# Reshaping a nanobody against the helical face of FliT

The nanobody described here covered a helical surface of the flagellar protein FliT. An acidic ridge of aspartate and glutamate side chains ran along this surface, with a largely hydrophobic patch beside one end and a valine at the other.

Target sequence: MANAVEQLQHTHSSLIDAVKAGDWQQVGELDRLCRDQVRQAMEDPQRDDQQVAVVLEDLSETYREVVALCQAVQGKLAEELQDLQRGRQGAKVYQMFR

Starting nanobody: DVQLQESGGGLVQAGGSLRLSCAASGSISDLNSIGWWRQAPGKEREFVARIGFLGPTRLADSVKGRFTISIDSAENTLALQMNRLKPEDTAVYYCFATDSRPYWGQGTQVTVSS

Predicted complex (target, then binder):
């Protein structure tokens, strides 16, 4: 199977596809998978730290775009997406990116 | 398989300007994102700027107000306009793009003398 960083890159590409398709239920599911795969990549003792840093920065920029899109739509969708990102576990993951 | 080739690097005095270009072998519109990273000697690569899949640009805080990123659709090239350059901007600048895979250019050296 692909290593944790490669899995994350595939999930990241799928997340972008779901956003482009407006499939917000799939976006939520892929967000959860991304969070798990970030943890797996960070816990991998054979990780390439520079490769991980690049992949995480690229993923973080995607999340910035998604949040901005949701804020532009306004209202309940942005709130629901923020709840997916900002639940107690999500807030901890966000802190980990910083 | 996307190939990226940078150009426009060189030596410039502090306060000067330089414009980098990145030519892509496929249409830039087919990519999820495209942008610039840089690596100073003895340091890890650091993010500089990107254009995302929805179109908005983002620049690193250290270059905001000095650098501008843009796409020339007719030439199918990515550009980085670098103004008010500082010695700490000295690095190899890499074009970076993604679809489901990451792609890197070979890099172009930018040297800012004080």
């Amino acid at each position: 199977m692909a290593n944790a960083v490669e899995q994350l890159q595939h999930t990241h590409s799928s997340l972008i596809d779901a956003v482009k398709a407006g499939d917000w239920q799939q976006v939520g599911e892929l967000d959860r998978l991304c969070r798990d795969q970030v943890r797996q990549a960070m816990e991998d003792p054979q990780r390439d730290d520079q490769q991980v840093a690049v992949v995480l920065e690229d993923l973080s920029e995607t999340y910035r775009e998604v949040v901005a899109l949701c804020q532009a739509v306004q209202g309940k969708l942005a709130e629901e997406l923020q709840d997916l990102q900002r639940g107690r576990q999500g807030a901890k993951v966000y802190q980990m990116f910083r | 398989d996307v190939q990226l080739q940078e150009s426009g690097g060189g030596l410039v005095q502090a306060g000067g300007s330089l414009r980098l270009s990145c030519a892509a072998s496929g249409s830039i519109s087919d990519l999820n994102s495209i942008g610039w990273w840089r690596q100073a000697p003895g340091k890890e690569r650091e993010f500089v700027a990107r254009i995302g899949f929805l179109g908005p640009t983002r620049l690193a805080d250290s270059v905001k107000g000095r650098f501008t990123i843009s796409i020339d659709s007719a030439e199918n090239t990515l550009a980085l306009q670098m103004n008010r350059l500082k010695p700490e901007d000295t690095a190899v600048y890499y074009c970076f793009a993604t679809d489901s895979r990451p792609y890197w250019g070979q890099g172009t050296q930018v040297t800012v003398s004080s």

Every structure and outcome was computed rather than measured, by comparing predicted interfaces. Each trial altered the best design so far, called the template. Numbering runs sequentially along each chain and follows no antibody scheme.

At the start, the binder's CDR2 loop lay across target Glu61 and Glu65 and reached the patch around Ile16. Its framework covered target Val54, and CDR3 met target Gln9.

## CDR2 along the acidic ridge

It seemed that Phe53Tyr, when placed in the template, was highly unfavorable to predicted binding. Binder Phe53 had nestled among target Ile16, Val19, Lys20, Thr62 and Glu65, with its backbone hydrogen-bonded to Glu65. The variant could not be placed reliably on the target. Tyrosine adds only a hydroxyl, so this site probably lacked the room or the polar partner for one.

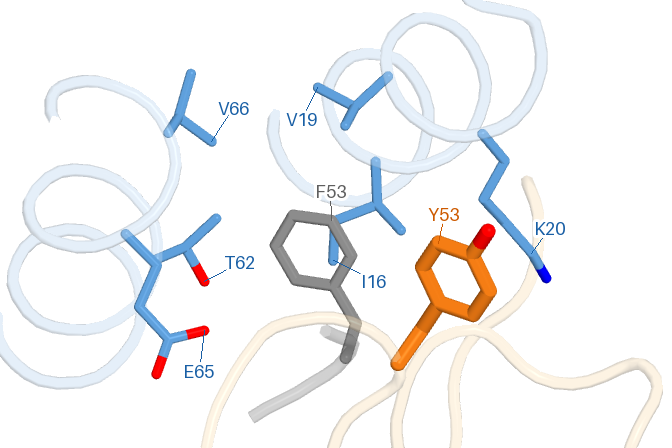
Phe53Tyr beside target Ile16, Val19, Lys20 and Glu65, with the old side chain gray, the new one orange and target residues blue. Each close-up shows one of several predicted models, with close polar atoms joined by dashes; the text counts only contacts that most of the models share.

As a result of Gly52Phe, predicted affinity decreased sharply. Binder Gly52 had only grazed target Glu65, and the variant had no dependable binding geometry. A glycine with little contact can still matter, perhaps here by letting the loop lie close to the helix.

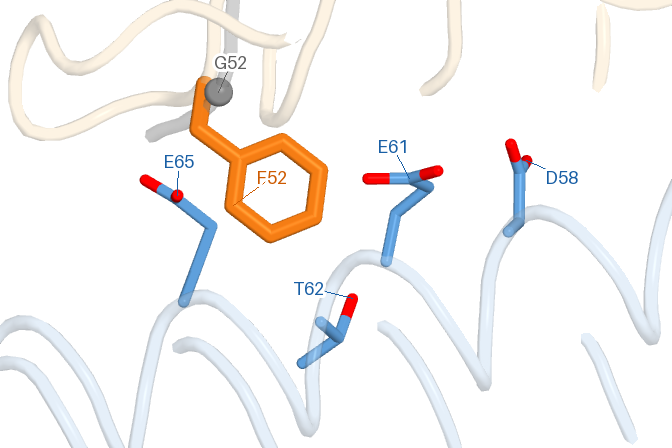
Gly52Phe near target Asp58, Glu61, Thr62 and Glu65.

The next trial evaluated Arg58Thr. This binder was predicted to bind about as strongly as the template, which was retained. Binder Arg58 had formed a salt bridge with target Glu61 while lying against the like-charged target Arg64. Threonine hydrogen-bonded to Glu61 instead, and binder Arg50 shifted a salt bridge from target Glu61 to Asp58. Lost attraction and relieved repulsion may have cancelled out.

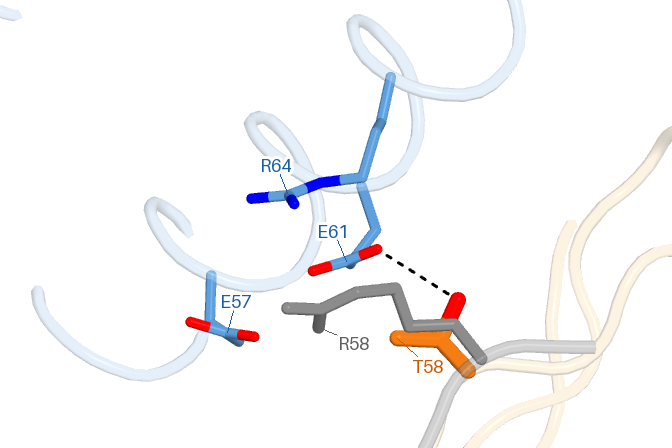
Arg58Thr with target Glu57, Glu61 and Arg64.

With Gly52Leu and the CDR3 replacement Ser100Thr, predicted binding went down steeply. Binder Gly52 had skimmed target Glu65, and binder Ser100 had brushed target Gln9 and Ser13. The variant's placement was too uncertain to read new contacts. Crowding at position 52 would fit the phenylalanine result, but this trial did not separate the replacements.

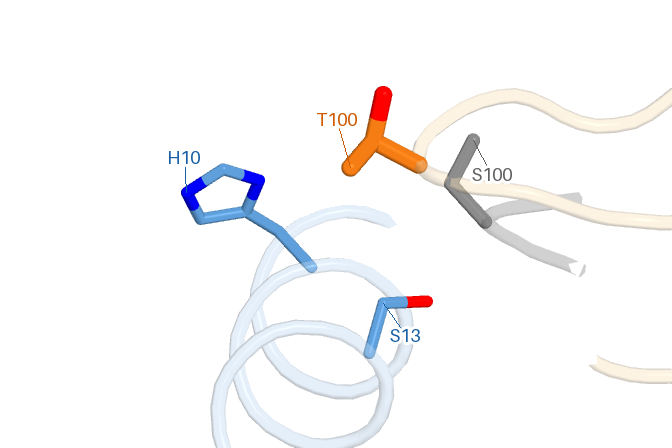
Ser100Thr near target His10 and Ser13.

In the model, Leu54Pro appeared to leave the binder much worse at binding. Binder Leu54 had rested against target Glu65 and Leu69 and made a backbone hydrogen bond to Glu65. No convincing complex emerged with proline, which lacks an amide hydrogen and restricts the backbone. Either property could have disturbed the loop.

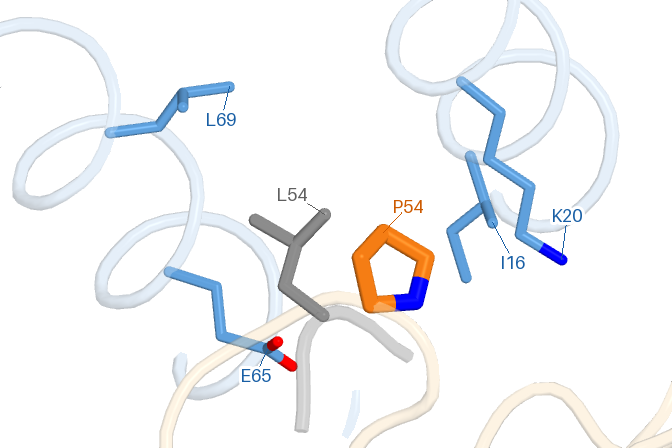
Leu54Pro, laid onto the template's pose, near target Glu65 and Leu69.

## The base of CDR3

It seemed that Phe96Val and Thr98His, placed together in the template, were unfavorable to predicted binding. Binder Phe96 had leaned on target Val54, whereas valine found no lasting partner. Binder Thr98 had scarcely reached target Asp58, while histidine lay against both Val54 and Asp58. Binder Arg50 also gained a salt bridge to Asp58, so new contacts were no guarantee of improvement.

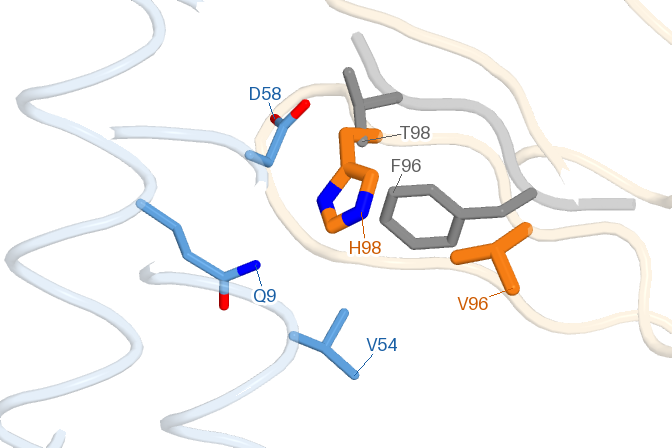
Phe96Val and Thr98His with target Gln9, Val54 and Asp58.

## Around target Glu61, Arg64 and Glu65

As a result of Arg58Tyr, predicted affinity decreased. Arginine's salt bridge to target Glu61 was no longer possible, and the variant's position was uncertain. Since threonine had given up the same charge without penalty, the bulky ring was the likelier cause.

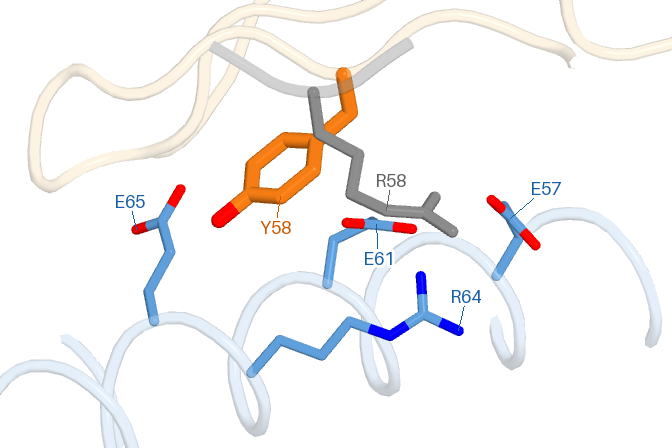
Arg58Tyr among target Glu57, Glu61, Arg64 and Glu65.

Pro56Met and Arg101Ser were evaluated together. This binder was predicted to bind far more strongly, and it became the template. Binder Pro56 had simply rested on target Glu65. Methionine kept that contact, reached target Ala68 and added a backbone hydrogen bond to Glu65, as did its neighbor Gly55. Binder Phe53 gained contact with target Val66, and binder Arg50 a salt bridge with target Asp58.

Removing proline plausibly freed the backbone to close around Glu65. Position 101 in CDR3 made no persistent contact before or after, though this trial could not exclude an indirect contribution.

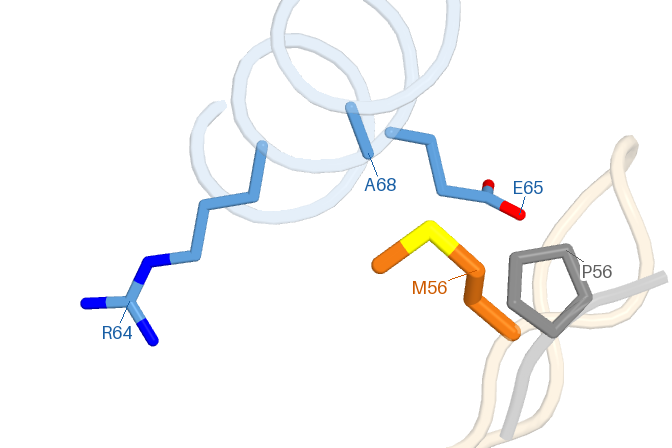
Pro56Met beside target Arg64, Glu65 and Ala68.

With Leu54Ile and Arg58Ser, predicted binding went up, and both were carried forward. Isoleucine kept the backbone bond to target Glu65 but let go of Leu69. Serine hydrogen-bonded to target Glu61, giving up arginine's salt bridges to Glu57 and Glu61 along with its repulsion from Arg64. Binder Arg50 gained a hydrogen bond to target Thr62, binder Met56 moved from target Ala68 to Arg64, and binder Gly55 lost its bond to Glu65. These mixed changes did not reveal which replacement helped.

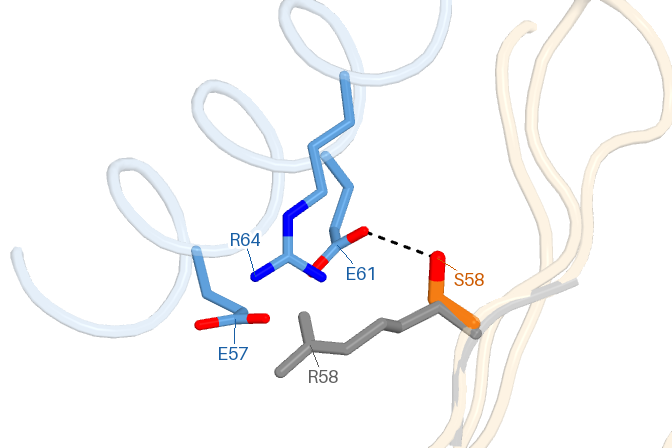
Arg58Ser with target Glu57, Glu61 and Arg64.

## The middle of the ridge

In the model, Ser33Arg and Met56Glu appeared to leave the binder far worse at binding. In CDR1, Ser33 had hydrogen-bonded to target Asp58. Arginine formed salt bridges with target Asp58 and Glu65 and a hydrogen bond to Thr62, but binder Arg50 lost its own links to Asp58 and Thr62 and paired with Glu61. Binder Glu56 lost methionine's hold on target Arg64 and Glu65, and binder Phe53 left target Val66. The arginines may have competed, and the ridge may have repelled the glutamate.

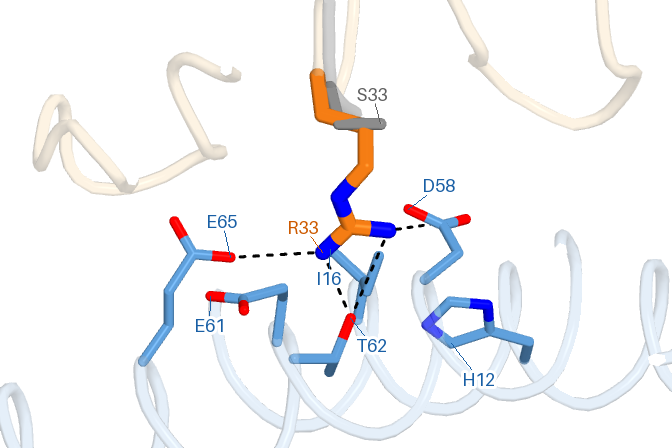
Ser33Arg near target Asp58, Glu61, Thr62 and Glu65.

It seemed that Arg50Gly and Phe96Ile, when placed in the template, were very unfavorable to predicted binding. Binder Arg50 had tied together target Asp58, Glu61, Thr62 and Glu65, while binder Phe96 had touched target Val54. The variant yielded no trustworthy arrangement. Removing a positive charge from the acidic ridge was a likely cause, although it was not tested alone.

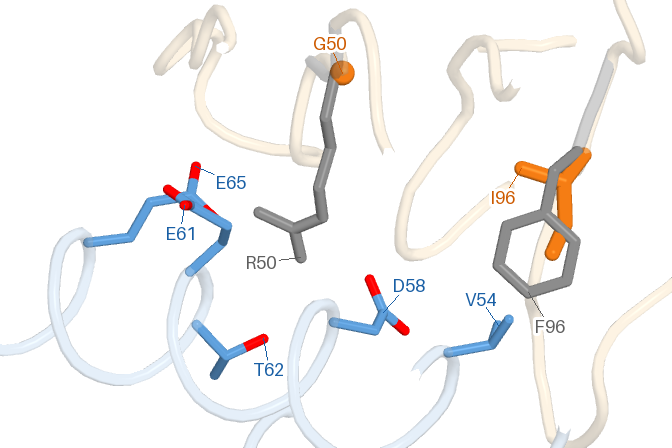
Arg50Gly and Phe96Ile, laid onto the template's pose, with target Val54, Asp58, Glu61, Thr62 and Glu65.

## CDR3 beside target Gln9

As a result of Pro102Val, predicted affinity increased, and the replacement joined the template. Valine lay against target Gln9, as proline had, but binder Asp99 gained a backbone hydrogen bond to that glutamine. A less constrained CDR3 may have allowed this bond. The gain came even though binder Phe53 lost contact with target Thr62, and binder Phe96 with target Val54.

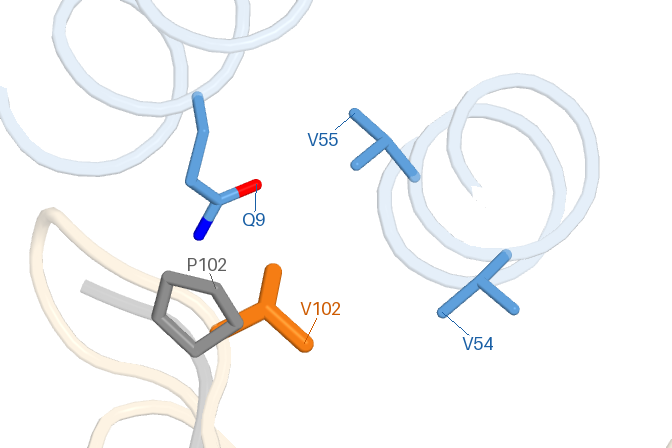
Pro102Val near target Gln9, Val54 and Val55.

## The loops facing target Asp58 and Glu65

Gly52Leu and Ile54Met were evaluated together. This binder was predicted to bind far more weakly than the template. Leucine pressed against target Glu65, which glycine had only grazed, but methionine lost isoleucine's contact and backbone bond there. Binder Arg50 lost its salt bridge to Glu65, and binder Phe53 its contact with target Val66. Bulk at position 52 may again have displaced the loop, though methionine could have shared the blame.

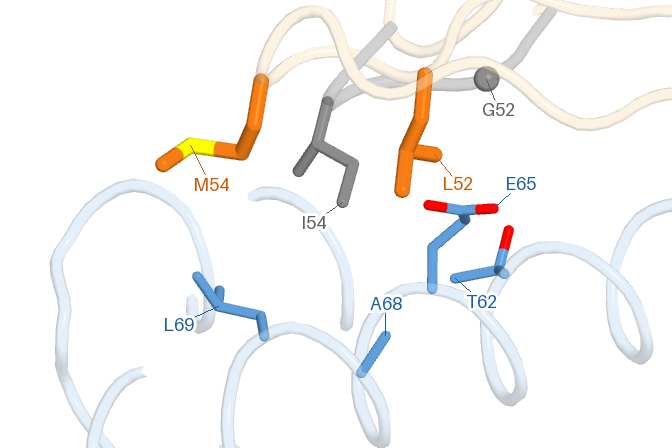
Gly52Leu and Ile54Met with target Thr62, Glu65, Ala68 and Leu69.

With Phe96Asp, predicted binding went down sharply. Binder Phe96 had lain just within reach of target Asp58, so aspartate put like charges side by side. Binder Arg50 lost its bonds to target Thr62 and Glu65. Repulsion probably outweighed the gains of binder Trp37, Phe53 and Gly55, which engaged target Ala53, Thr62 and Glu65, respectively.

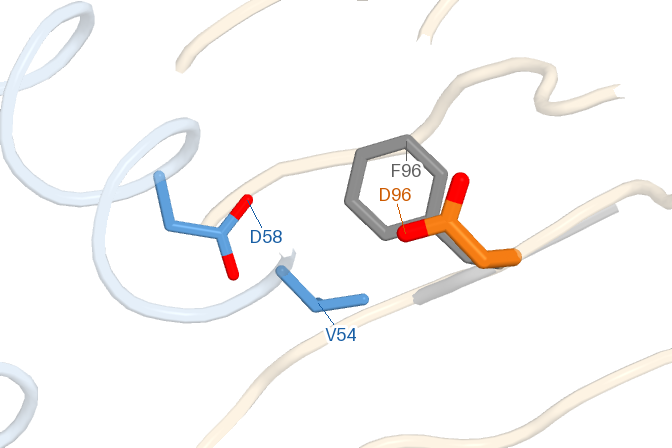
Phe96Asp beside target Val54 and Asp58.

In the model, Asn32Tyr and Arg50Tyr appeared to leave the binder much worse at binding. Binder Asn32 had hydrogen-bonded to target Ser13 and touched Ile16, while binder Arg50 had bridged target Asp58 and Glu65. The variant could not be positioned with confidence. A neutral ring cannot replace those salt bridges, which may explain the loss, but the effect of Asn32Tyr remained unresolved.

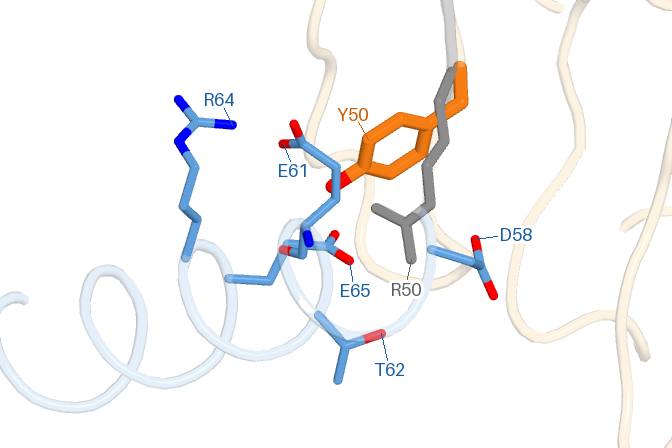
Arg50Tyr, laid onto the template's pose, among target Asp58, Glu61, Thr62 and Glu65.

It seemed that Met56Pro, when placed in the template, was strongly unfavorable to predicted binding. Methionine had lain against target Arg64 and Glu65 with a backbone bond to the latter, whereas the restored proline hardly met Glu65. Binder Ile54 also lost its backbone bond there, and binder Phe53 slipped from target Val66. Because binder Ser101 stayed in place, this reversal showed that position 56 mattered on its own.

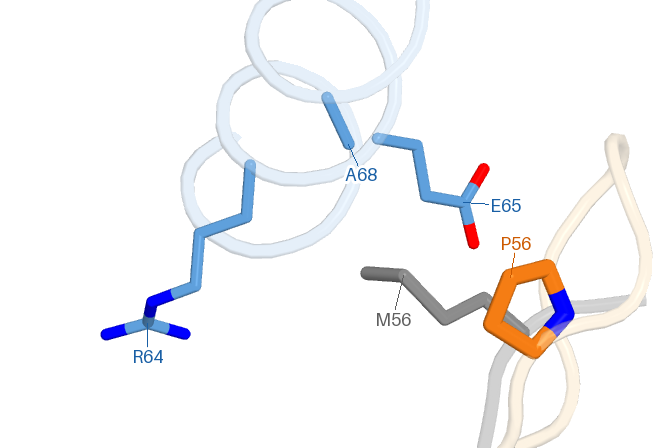
Met56Pro beside target Arg64, Glu65 and Ala68.

## The whole interface

The best design carried Leu54Ile, Pro56Met, Arg58Ser, Arg101Ser and Pro102Val. It was predicted to bind far better than the start, with a confidently modelled interface.

Final nanobody: DVQLQESGGGLVQAGGSLRLSCAASGSISDLNSIGWWRQAPGKEREFVARIGFIGMTSLADSVKGRFTISIDSAENTLALQMNRLKPEDTAVYYCFATDSSVYWGQGTQVTVSS

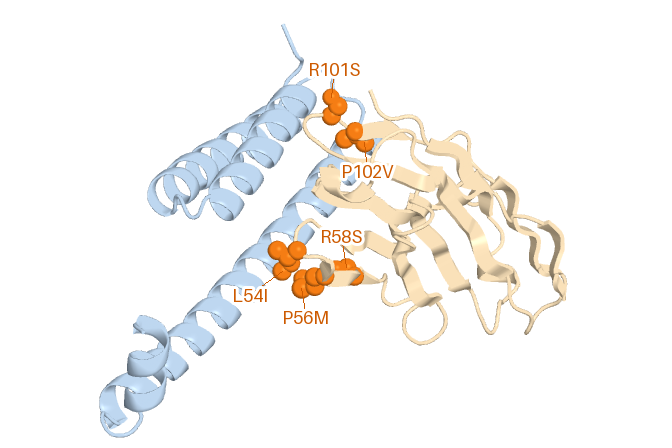
The final complex, with the target pale blue, the binder pale orange and side chains that differ from the start as orange spheres.

The predictions favored a CDR2 whose backbone hydrogen-bonded to target Glu65 at binder positions 53, 54 and 56. The preferred loop had glycine at 52, phenylalanine at 53 on the hydrophobic patch, an aliphatic residue at 54 and methionine at 56. Binder Arg50 complemented the acidic ridge, while a small hydroxyl-bearing side chain sufficed at 58. Elsewhere, binder Trp37 and Trp104, never varied, covered target Val54, and valine was preferred to proline at binder position 102, beside target Gln9.

The predictions disfavored bulk at binder position 52, tyrosine at 53 or 58, proline at 54 or 56, and an acid at 96. Paired trials also argued, less directly, against an acid at 56 and against giving up Arg50.